Q: The target is a putative bacterial gamma-glutamylcyclotransferase.

Target sequence: MADIFTYGSLMYTPVWNTVASGGYKKSFATLENYVRRAVINQEYPVVLPQKNSVGVKGVVYFAVNQTDIRRLDEFEGIYYIRKREPVILENMKTIHAEVYILNDIYSAIASDEEWDQSHFEKSGITIFLTNYNGFSR

Starting nanobody, numbered sequentially along the chain: QVQLQESGGGLVQAGGSLRLSCAVSGITISRFDMYWYRQAPGKQRELVAIIFINGNTIYADSAKGRFTISRDNTKNTVYLQMDNLKPEDTAVYYCNAATRYEAYWGQGTQVTVSS

A model of the two together, with the target as the first chain:
Amino acid sequence: MADIFTYGSLMYTPVWNTVASGGYKKSFATLENYVRRAVINQEYPVVLPQKNSVGVKGVVYFAVNQTDIRRLDEFEGIYYIRKREPVILENMKTIHAEVYILNDIYSAIASDEEWDQSHFEKSGITIFLTNYNGFSR
Amino acid sequence: QVQLQESGGGLVQAGGSLRLSCAVSGITISRFDMYWYRQAPGKQRELVAIIFINGNTIYADSAKGRFTISRDNTKNTVYLQMDNLKPEDTAVYYCNAATRYEAYWGQGTQVTVSS
């Protein structure tokens, strides 16, 4: 089991439910020393290390089971690696959650633009789910 | 079976030019982002250039203004034109085809730039 910090498409229930089958408690959290960037030509983001940043706001899912972690790894694909990082909860406590970080070999897919979360909520979710082939258990 | 075969490497004097080719079989490159990487002895593999599915390109700082990536989808082939070569460009150059879920690598071609 691990706590999973999400900062992009997996923050949204329609996306999460296409990947994970378990029910998990969740909370808002902040990932410090990273910035969130749009992936070139895509509706989803990545995070990159950046010292002294304001941090990345996201959602942590608690105690995610191994079966669903494997499904999340498959969903995220080869552009990401899963790394254990400190995240700060709303009550200011720090926990260590696992975060899907941009794989360095593919670092150039990150644009210089911040990910447009409002666009994703309005229309990007539909585009994303249309292009996603579903998840085989 | 997927194969990426690089060619066009060799020995060249500083200031010279080479054109690398990556002939691809088993996949259709029009559905992939295409990459050139290089690796010098004792160093980590580093990006040189990308050409995305939509035709947009990105270059590493070391390659900007000297190298040009292109693709020919009808020949299923990707190219790297390397001009004004420098000794620090000496490396094995690798072609890579990738999507979010799959990646394929060539075996590489040696480029050696003499001073």
């Amino acid at each position: 089991m691990a706590d999973i910090f999400t900062y992009g498409s997996l923050m949204y229930t329609p996306v999460w439910n296409t990947v994970a089958s378990g029910g998990y408690k969740k909370s808002f959290a902040t990932l410090e020393n990273y910035v969130r960037r749009a992936v070139i030509n895509q509706e989803y983001p990545v995070v990159l290390p950046q010292k002294n940043s304001v941090g990345v706001k996201g959602v942590v899912y608690f105690a995610v089971n191994q079966t669903d972690i494997r499904r999340l790894d498959e969903f995220e694909g080869i552009y990401y690696i899963r790394k254990r990082e400190p995240v700060i909860l709303e009550n200011m406590k720090t926990i260590h959650a696992e975060v899907y970080i941009l794989n360095d070999i593919y670092s150039a897919i990150a644009s210089d633009e911040e990910w447009d979360q409002s666009h994703f909520e309005k229309s990007g979710i539909t585009i994303f789910l249309t292009n996603y082939n579903g998840f085989s258990r | 079976q997927v194969q990426l075969q690089e060619s066009g490497g060799g020995l060249v004097q500083a200031g010279g030019s080479l054109r690398l080719s990556c002939a691809v079989s088993g996949i259709t490159i029009s559905r992939f982002d295409m990459y050139w990487y290089r690796q010098a002895p004792g160093k980590q593999r580093e990006l040189v250039a990308i050409i995305f599915i939509n035709g947009n390109t990105i270059y590493a700082d070391s390659a900007k203004g000297r190298f040009t990536i292109s693709r020919d989808n009808t020949k299923n082939t990707v190219y790297l034109q390397m001009d004004n070569l420098k000794p620090e460009d000496t490396a094995v150059y690798y072609c890579n085809a990738a999507t979010r879920y799959e990646a394929y690598w060539g075996q590489g071609t040696q480029v050696t730039v003499s001073s």

Every structure and binding outcome here is a computed prediction, with nothing measured in the lab.

Q: The first step is I53S/T99N/E102G. In the binder, CDR2's Ile53 has no lasting target contact. In CDR3, Thr99 grazes target Ile78 and Tyr79, and Glu102 grazes Ile78. What happens?

A: It scores far below the starting design, which stays the baseline. No reliable pose emerges. Such faint contacts don't explain the drop, though altered loop shape might.

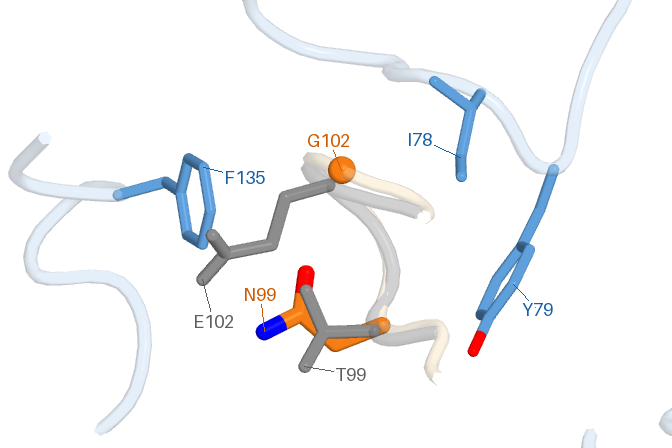
T99N and E102G near target Ile78, Tyr79 and Phe135, with old side chains gray, new ones orange and target residues blue. The close-ups each come from a single predicted structure, whose polar contacts are dashed; the description keeps to bonds found in a majority of the models.

Q: What about Y35K/I58L/Y101L? The binder's Tyr35, in CDR1, rests against target Tyr106, and Ile58, in CDR2, brushes target Ile40 and Ala108. CDR3's Tyr101 lies against target Phe75 and Gly77 and hydrogen-bonds to the Phe75 backbone.

A: This scores far below the baseline, with no dependable placement. Losing both aromatic rings plausibly costs packing, and leucine cannot supply a side-chain hydrogen bond.

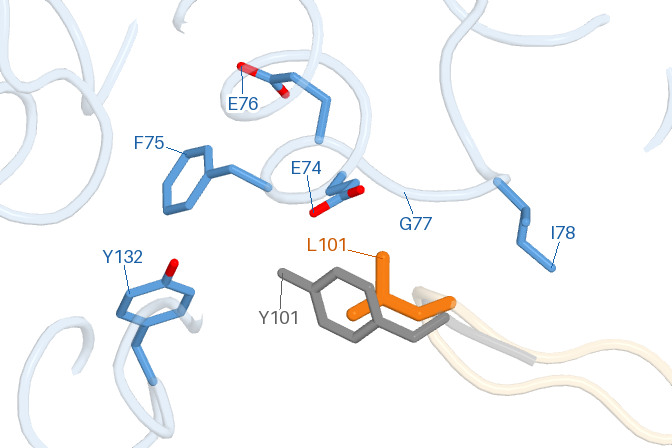
Y101L laid onto the earlier pose, near target Glu74 through Ile78 and Tyr132.

Q: Y35M/N54R changes the ring against target Tyr106 and the CDR2 asparagine that hydrogen-bonds to target Asn41. How does it fare?

A: Far below the baseline, and its pose is uncertain. Methionine is hydrophobic but lacks a flat face, while arginine may be too long for the asparagine's role.

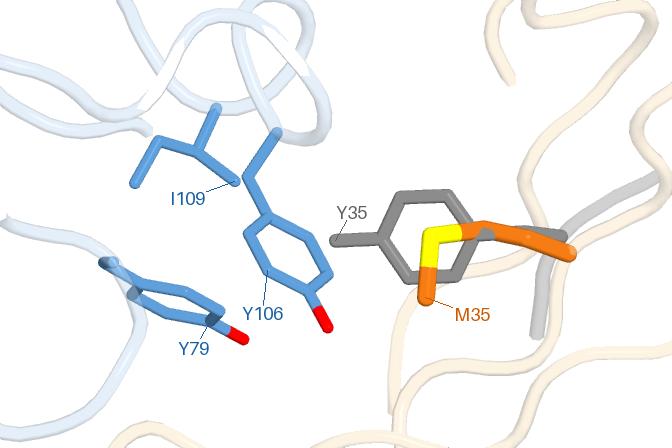
Y35M beside target Tyr79, Tyr106 and Ile109.

Q: A98Y/T99I/Y101W is all in CDR3. Binder Ala98 sits against target Tyr106, Thr99 skims target Ile78 and Tyr79, and Tyr101 meets target Phe75 and Gly77. The result?

A: The score falls far below the baseline, without a trustworthy pose. Tyrosine may overcrowd the space alanine fills, but the enlargements cannot be judged separately.

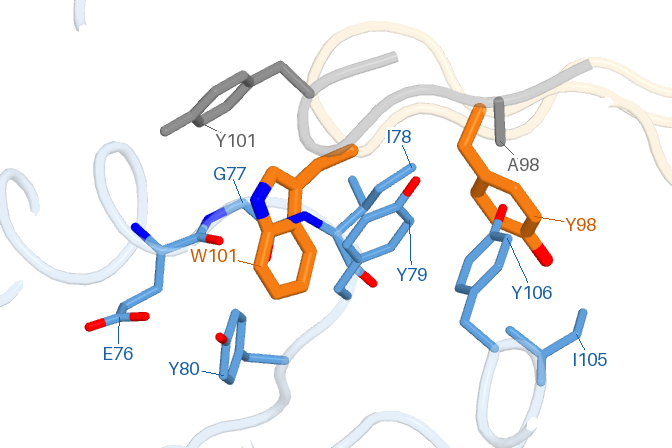
Y101W and A98Y laid onto the earlier pose, near target Glu76 through Tyr80, Ile105 and Tyr106.

Q: And Y35E/F52Y/I58M? Binder Tyr35 leans on target Tyr106, CDR2's Phe52 on target Ile40, and Ile58 lightly meets target Ile40 and Ala108.

A: It scores far below the baseline and has no clear placement. A charge and a hydroxyl arrive at largely nonpolar contacts, where shedding their water could be costly.

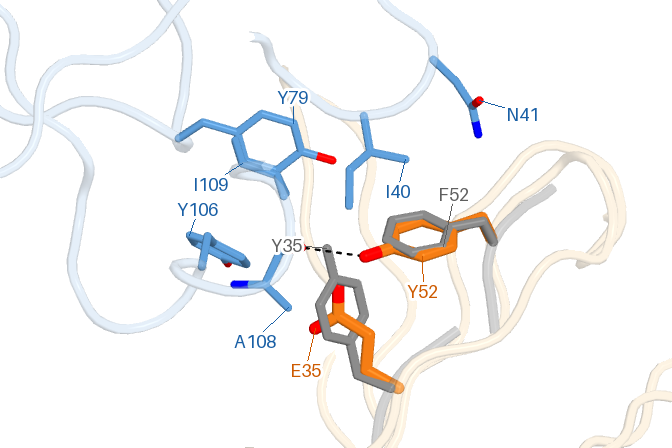
F52Y and Y35E near target Ile40, Asn41, Tyr79, Tyr106 and Ala108.

Q: Next is F52H/R100F/Y101K. Binder Phe52 touches target Ile40, and Tyr101 target Phe75 and Gly77. CDR3's Arg100 nestles against target Tyr44, Glu76 and Tyr79, forms a salt bridge with Glu76, and hydrogen-bonds to the Phe75 and Glu76 backbone. Its own backbone pairs with target Ile78.

A: That combination scores far below the baseline, with no credible pose. Phenylalanine offers neither arginine's charge nor its side-chain hydrogen bonds, a likely cost, though the neighboring edits may also matter.

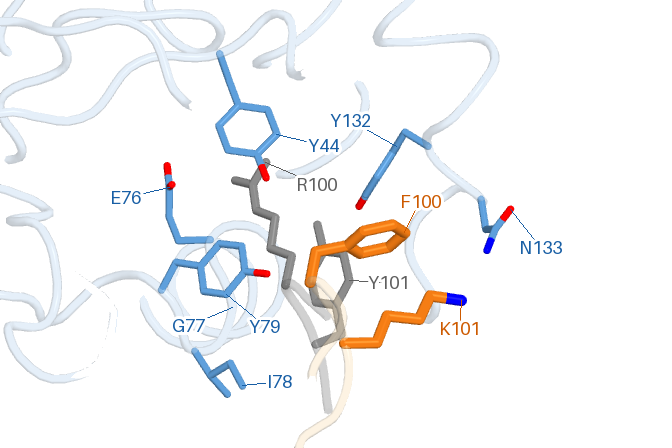
R100F and Y101K laid onto the earlier pose, near target Tyr44, Glu76 through Tyr79, Tyr132 and Asn133.

Q: What does I50V/Y101W do? CDR2's Ile50 presses on target Ala108, and binder Tyr101 lies by target Phe75 and Gly77, bonding to the Phe75 backbone.

A: It scores far above the baseline and replaces it. Binder Val50 only grazes target Ala108, but Trp101 hydrogen-bonds to the backbone of target Glu74 and Phe75 and packs against Phe135. The broader ring with its NH donor probably drives the gain, although the edits come together. This suggests that the earlier drop with Y101W came from its companions.

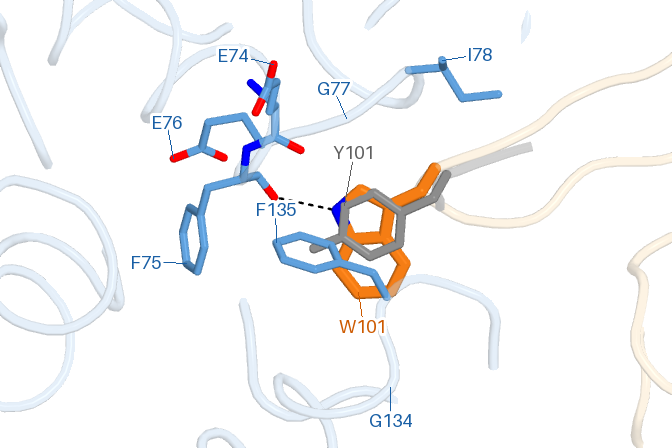
Y101W near target Glu74 through Ile78, Gly134 and Phe135.

Q: R100W/W101I alters the arginine paired with target Glu76 and the tryptophan bonded to the backbone of target Glu74 and Phe75. Where does it land?

A: Far below the new baseline, with the pose unresolved. Both new side chains can pack, but presumably neither reproduces the polar contacts of the one it replaces.

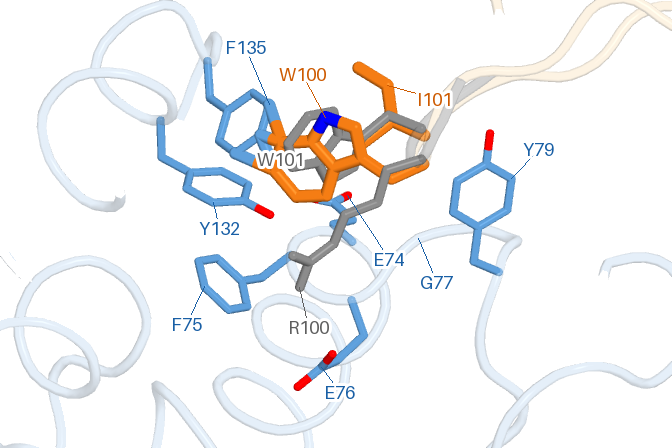
R100W and W101I near target Glu74 through Gly77, Tyr79, Tyr132 and Phe135.

Q: Consider I58M/R100F/A103L. Binder Ile58 skims target Ile40 and Ala108, Arg100 engages target Glu76 and its neighbors, and CDR3's Ala103 grazes target Ile78 and Tyr106.

A: The variant scores far below the baseline and cannot be placed reliably. Added hydrophobic bulk seems a poor exchange for the salt bridge, and leucine may also crowd the loop.

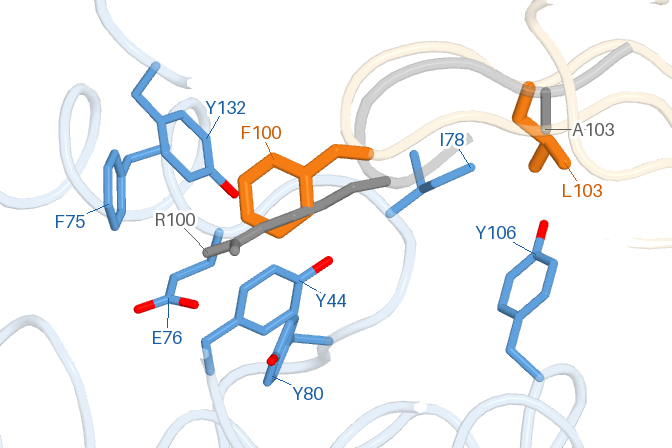
R100F and A103L near target Tyr44, Phe75, Glu76, Ile78, Tyr106 and Tyr132.

Q: How about V50I/I58K/T99N? All are light contacts: binder Val50 with target Ala108, Ile58 with target Ile40 and Ala108, and Thr99 with target Ile78 and Tyr79.

A: This scores above the baseline, and all its edits carry forward. Binder Ile50 regains its packing on target Ala108, and Lys58 hydrogen-bonds to the backbone of target Ala108 and Ala110, while Asn99 remains peripheral. Lysine's long reach and amino group suit backbone carbonyls, so it may share the credit with the restored isoleucine.

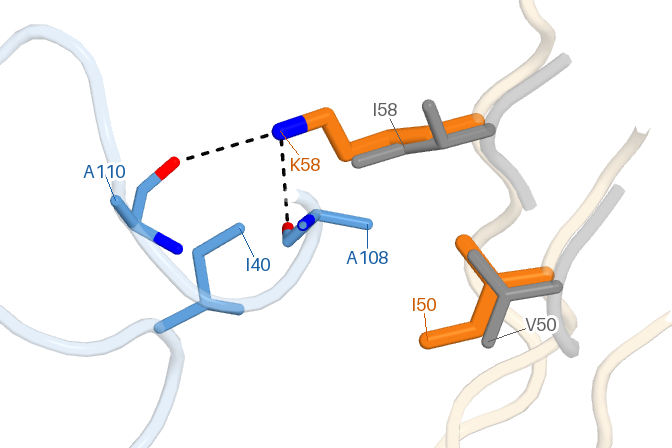
I58K and V50I beside target Ile40, Ala108 and Ala110.

Q: In D33E/Y35H/R100G, CDR1's Asp33 brushes target Tyr79, binder Tyr35 rests on target Tyr106, and Arg100 pairs with target Glu76. What follows?

A: A score far below the baseline, and no convincing pose. Glycine removes the arginine side chain entirely, and histidine is a smaller, more polar ring than tyrosine. Either could be responsible.

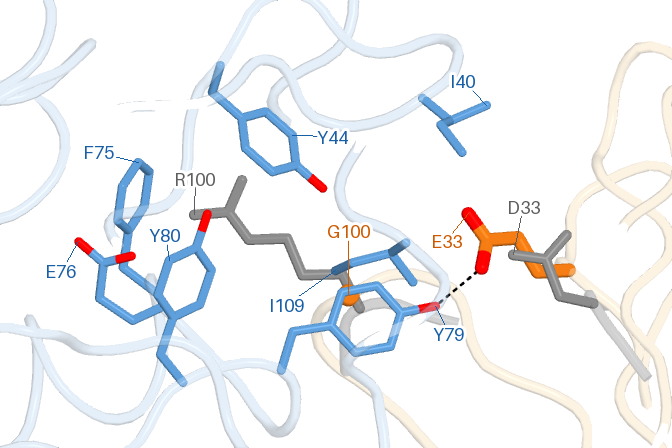
R100G and D33E near target Ile40, Tyr44, Phe75, Glu76 and Tyr79.

Q: What of Y35Q/F52M/A98T? Binder Tyr35 and Ala98 both contact target Tyr106, and Phe52 contacts target Ile40.

A: It scores far below the baseline. Binder Met52 still meets target Ile40, Thr98 touches target Tyr79 and Tyr106, and Trp101 picks up packing on target Phe135. However, Gln35 makes no stable contact, and framework Trp105 loses its packing on target Ile105. The patch around target Tyr106 probably loosens without the binder's ring.

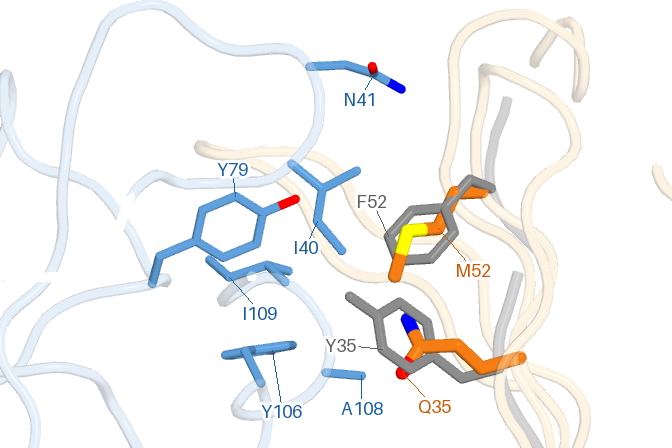
F52M and Y35Q near target Ile40, Asn41, Tyr79, Tyr106 and Ala108.

Q: N99D/R100A changes the asparagine skimming target Ile78 and Tyr79 and the arginine reaching target Tyr44, Phe75 and Glu76. How does it compare?

A: Its score is far below the baseline. Binder Asp99 stays peripheral, and Ala100 keeps the backbone bond to target Ile78 and packing on Tyr79. The salt bridge and side-chain hydrogen bonds vanish, suggesting that backbone pairing alone is insufficient. The added negative charge could contribute too.

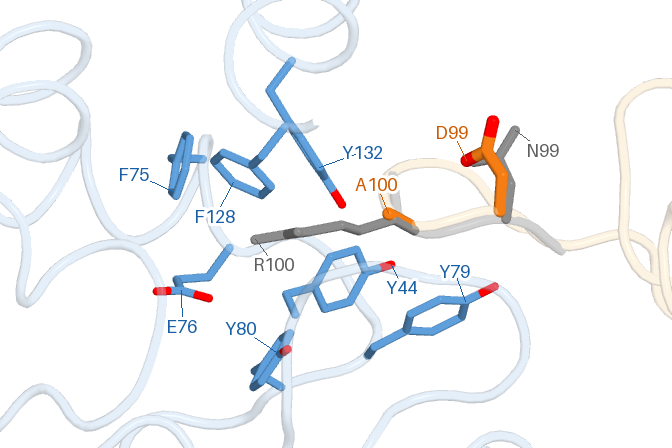
R100A and N99D near target Tyr44, Phe75, Glu76, Tyr79, Phe128 and Tyr132.

Q: And Y35F/N96S/E102S? Binder Tyr35 packs against target Tyr106, which CDR3's Asn96 only grazes, and Glu102 brushes target Ile78.

A: It scores about level with the baseline, which is kept. Binder Phe35 preserves the packing, Ser96 has no lasting contact, Ser102 still brushes target Ile78, and Trp101 gains contact with target Phe135. Alongside the other variants at binder position 35, this suggests that the six-membered ring matters and its hydroxyl is dispensable.

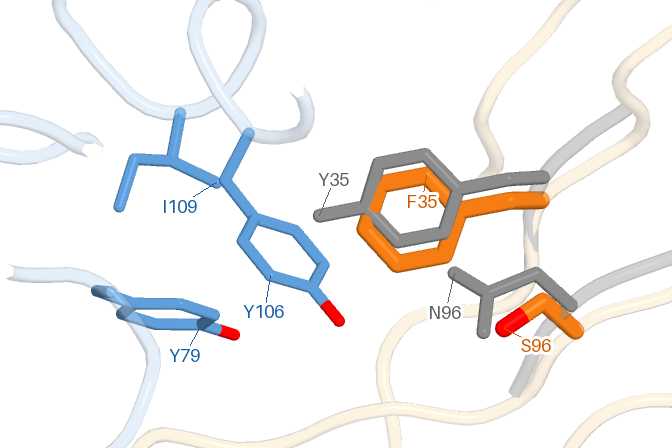
Y35F beside target Tyr79, Tyr106 and Ile109.

Q: Now D33K/A98S/N99S. Binder Asp33 skims target Tyr79, Ala98 sits against target Tyr106, and Asn99 grazes target Ile78 and Tyr79.

A: This step scores far below the baseline and yields no reliable pose. Serine brings polarity to a nonpolar contact and lysine reverses a charge, but the contacts don't single out a cause.

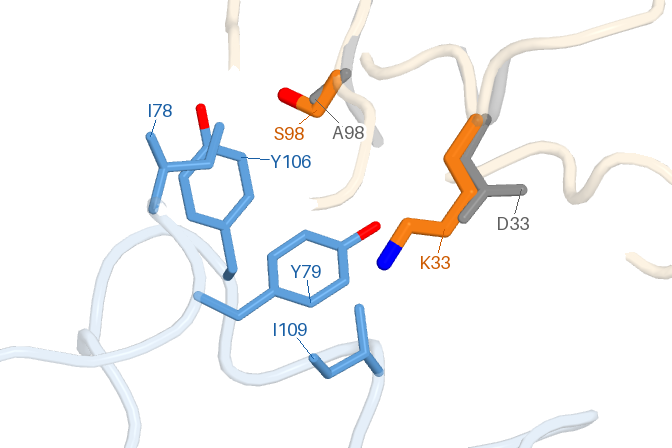
A98S and D33K laid onto the earlier pose, near target Ile78, Tyr79, Tyr106 and Ile109.

Q: What happens with N54D/E102R/A103G? Binder Asn54 hydrogen-bonds to target Asn41, Glu102 grazes target Ile78, and Ala103 grazes target Ile78 and Tyr106.

A: Scoring above the baseline, it takes over. Binder Asp54 keeps the bond to target Asn41, and Arg102 and Gly103 make the same faint contacts as before, so the contacts leave the gain unexplained. Aspartate may be a better acceptor, or the charge reversal may suit the nearby target Glu74 and Glu76.

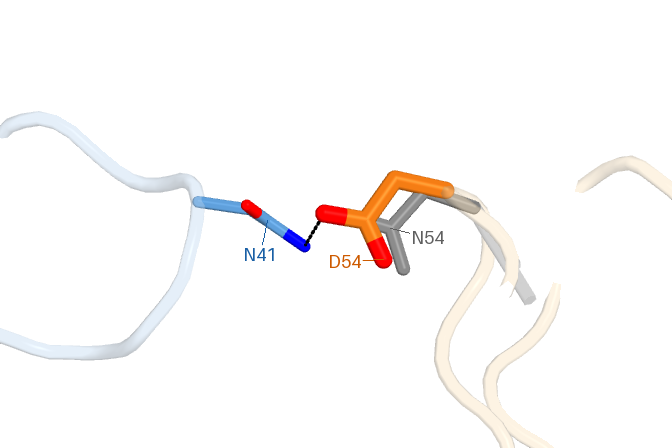
N54D beside target Asn41.

Q: What about K58V/R100F? Binder Lys58 bonds to the backbone of target Ala108 and Ala110, and Arg100 holds the salt bridge to target Glu76.

A: It scores far below the baseline, and the modelled pose shifts. Binder Val58 now touches target Thr130, while Phe100 lies against target Tyr12, Glu121 and Ile125 and bonds through its backbone to Thr13. Binder Trp101 loses its bonds to target Glu74 and Phe75. Removing both positively charged anchors probably leaves too little to hold the original placement.

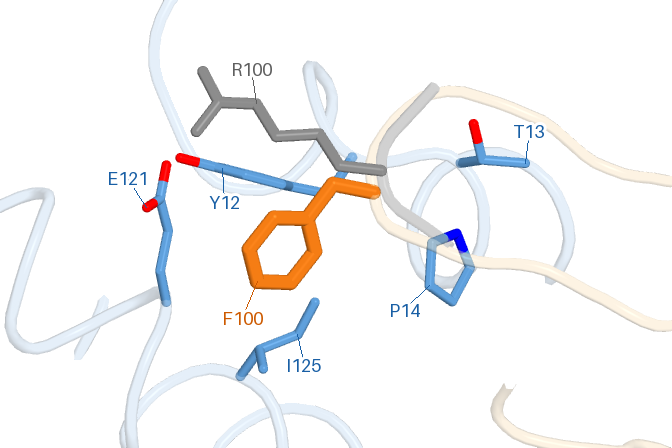
R100F with the old binder laid onto the new pose, near target Tyr12, Thr13, Pro14, Glu121 and Ile125.

Q: Which design is best overall?

A: The one carrying N54D/I58K/T99N/Y101W/E102R/A103G. It scores far above the start, with a confidently predicted interface.

Final sequence: QVQLQESGGGLVQAGGSLRLSCAVSGITISRFDMYWYRQAPGKQRELVAIIFIDGNTKYADSAKGRFTISRDNTKNTVYLQMDNLKPEDTAVYYCNAANRWRGYWGQGTQVTVSS

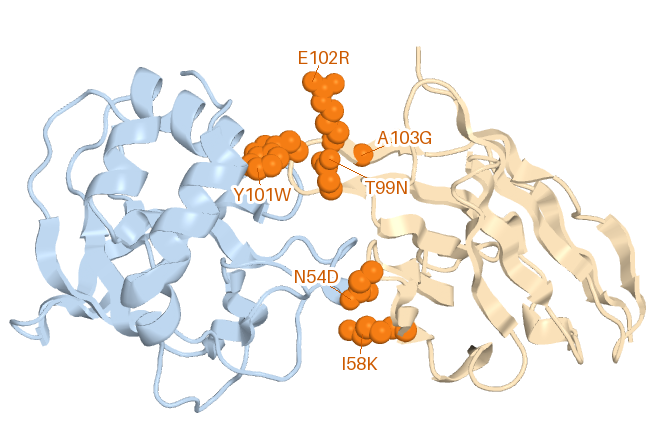
The final complex, with the target pale blue, the binder pale orange and side chains that differ from the start as orange spheres.

Q: What does this target want from a binder?

A: The predictions favor arginine at binder position 100, pairing with target Glu76 beside Tyr44 and Tyr79. Next to it they favor tryptophan at 101, which bonds to the backbone of target Glu74 and Phe75 and, in the final design, packs against Tyr132.

Target Tyr106 suits tyrosine or phenylalanine at binder position 35 and a small alanine at 98, while framework Tyr37 and Trp105 hold target Ile105. In CDR2, hydrophobic Ile50 and Phe52 cover target Ala108 and Ile40. A short polar residue at binder position 54 meets target Asn41, and lysine at 58 reaches the backbone of target Ala108 and Ala110.

The predictions disfavor replacing binder Arg100, giving up the six-membered ring at 35, putting a nonaromatic residue at 101, or adding bulk or polarity at 98. Those edits always come with others, so their individual costs remain inferred.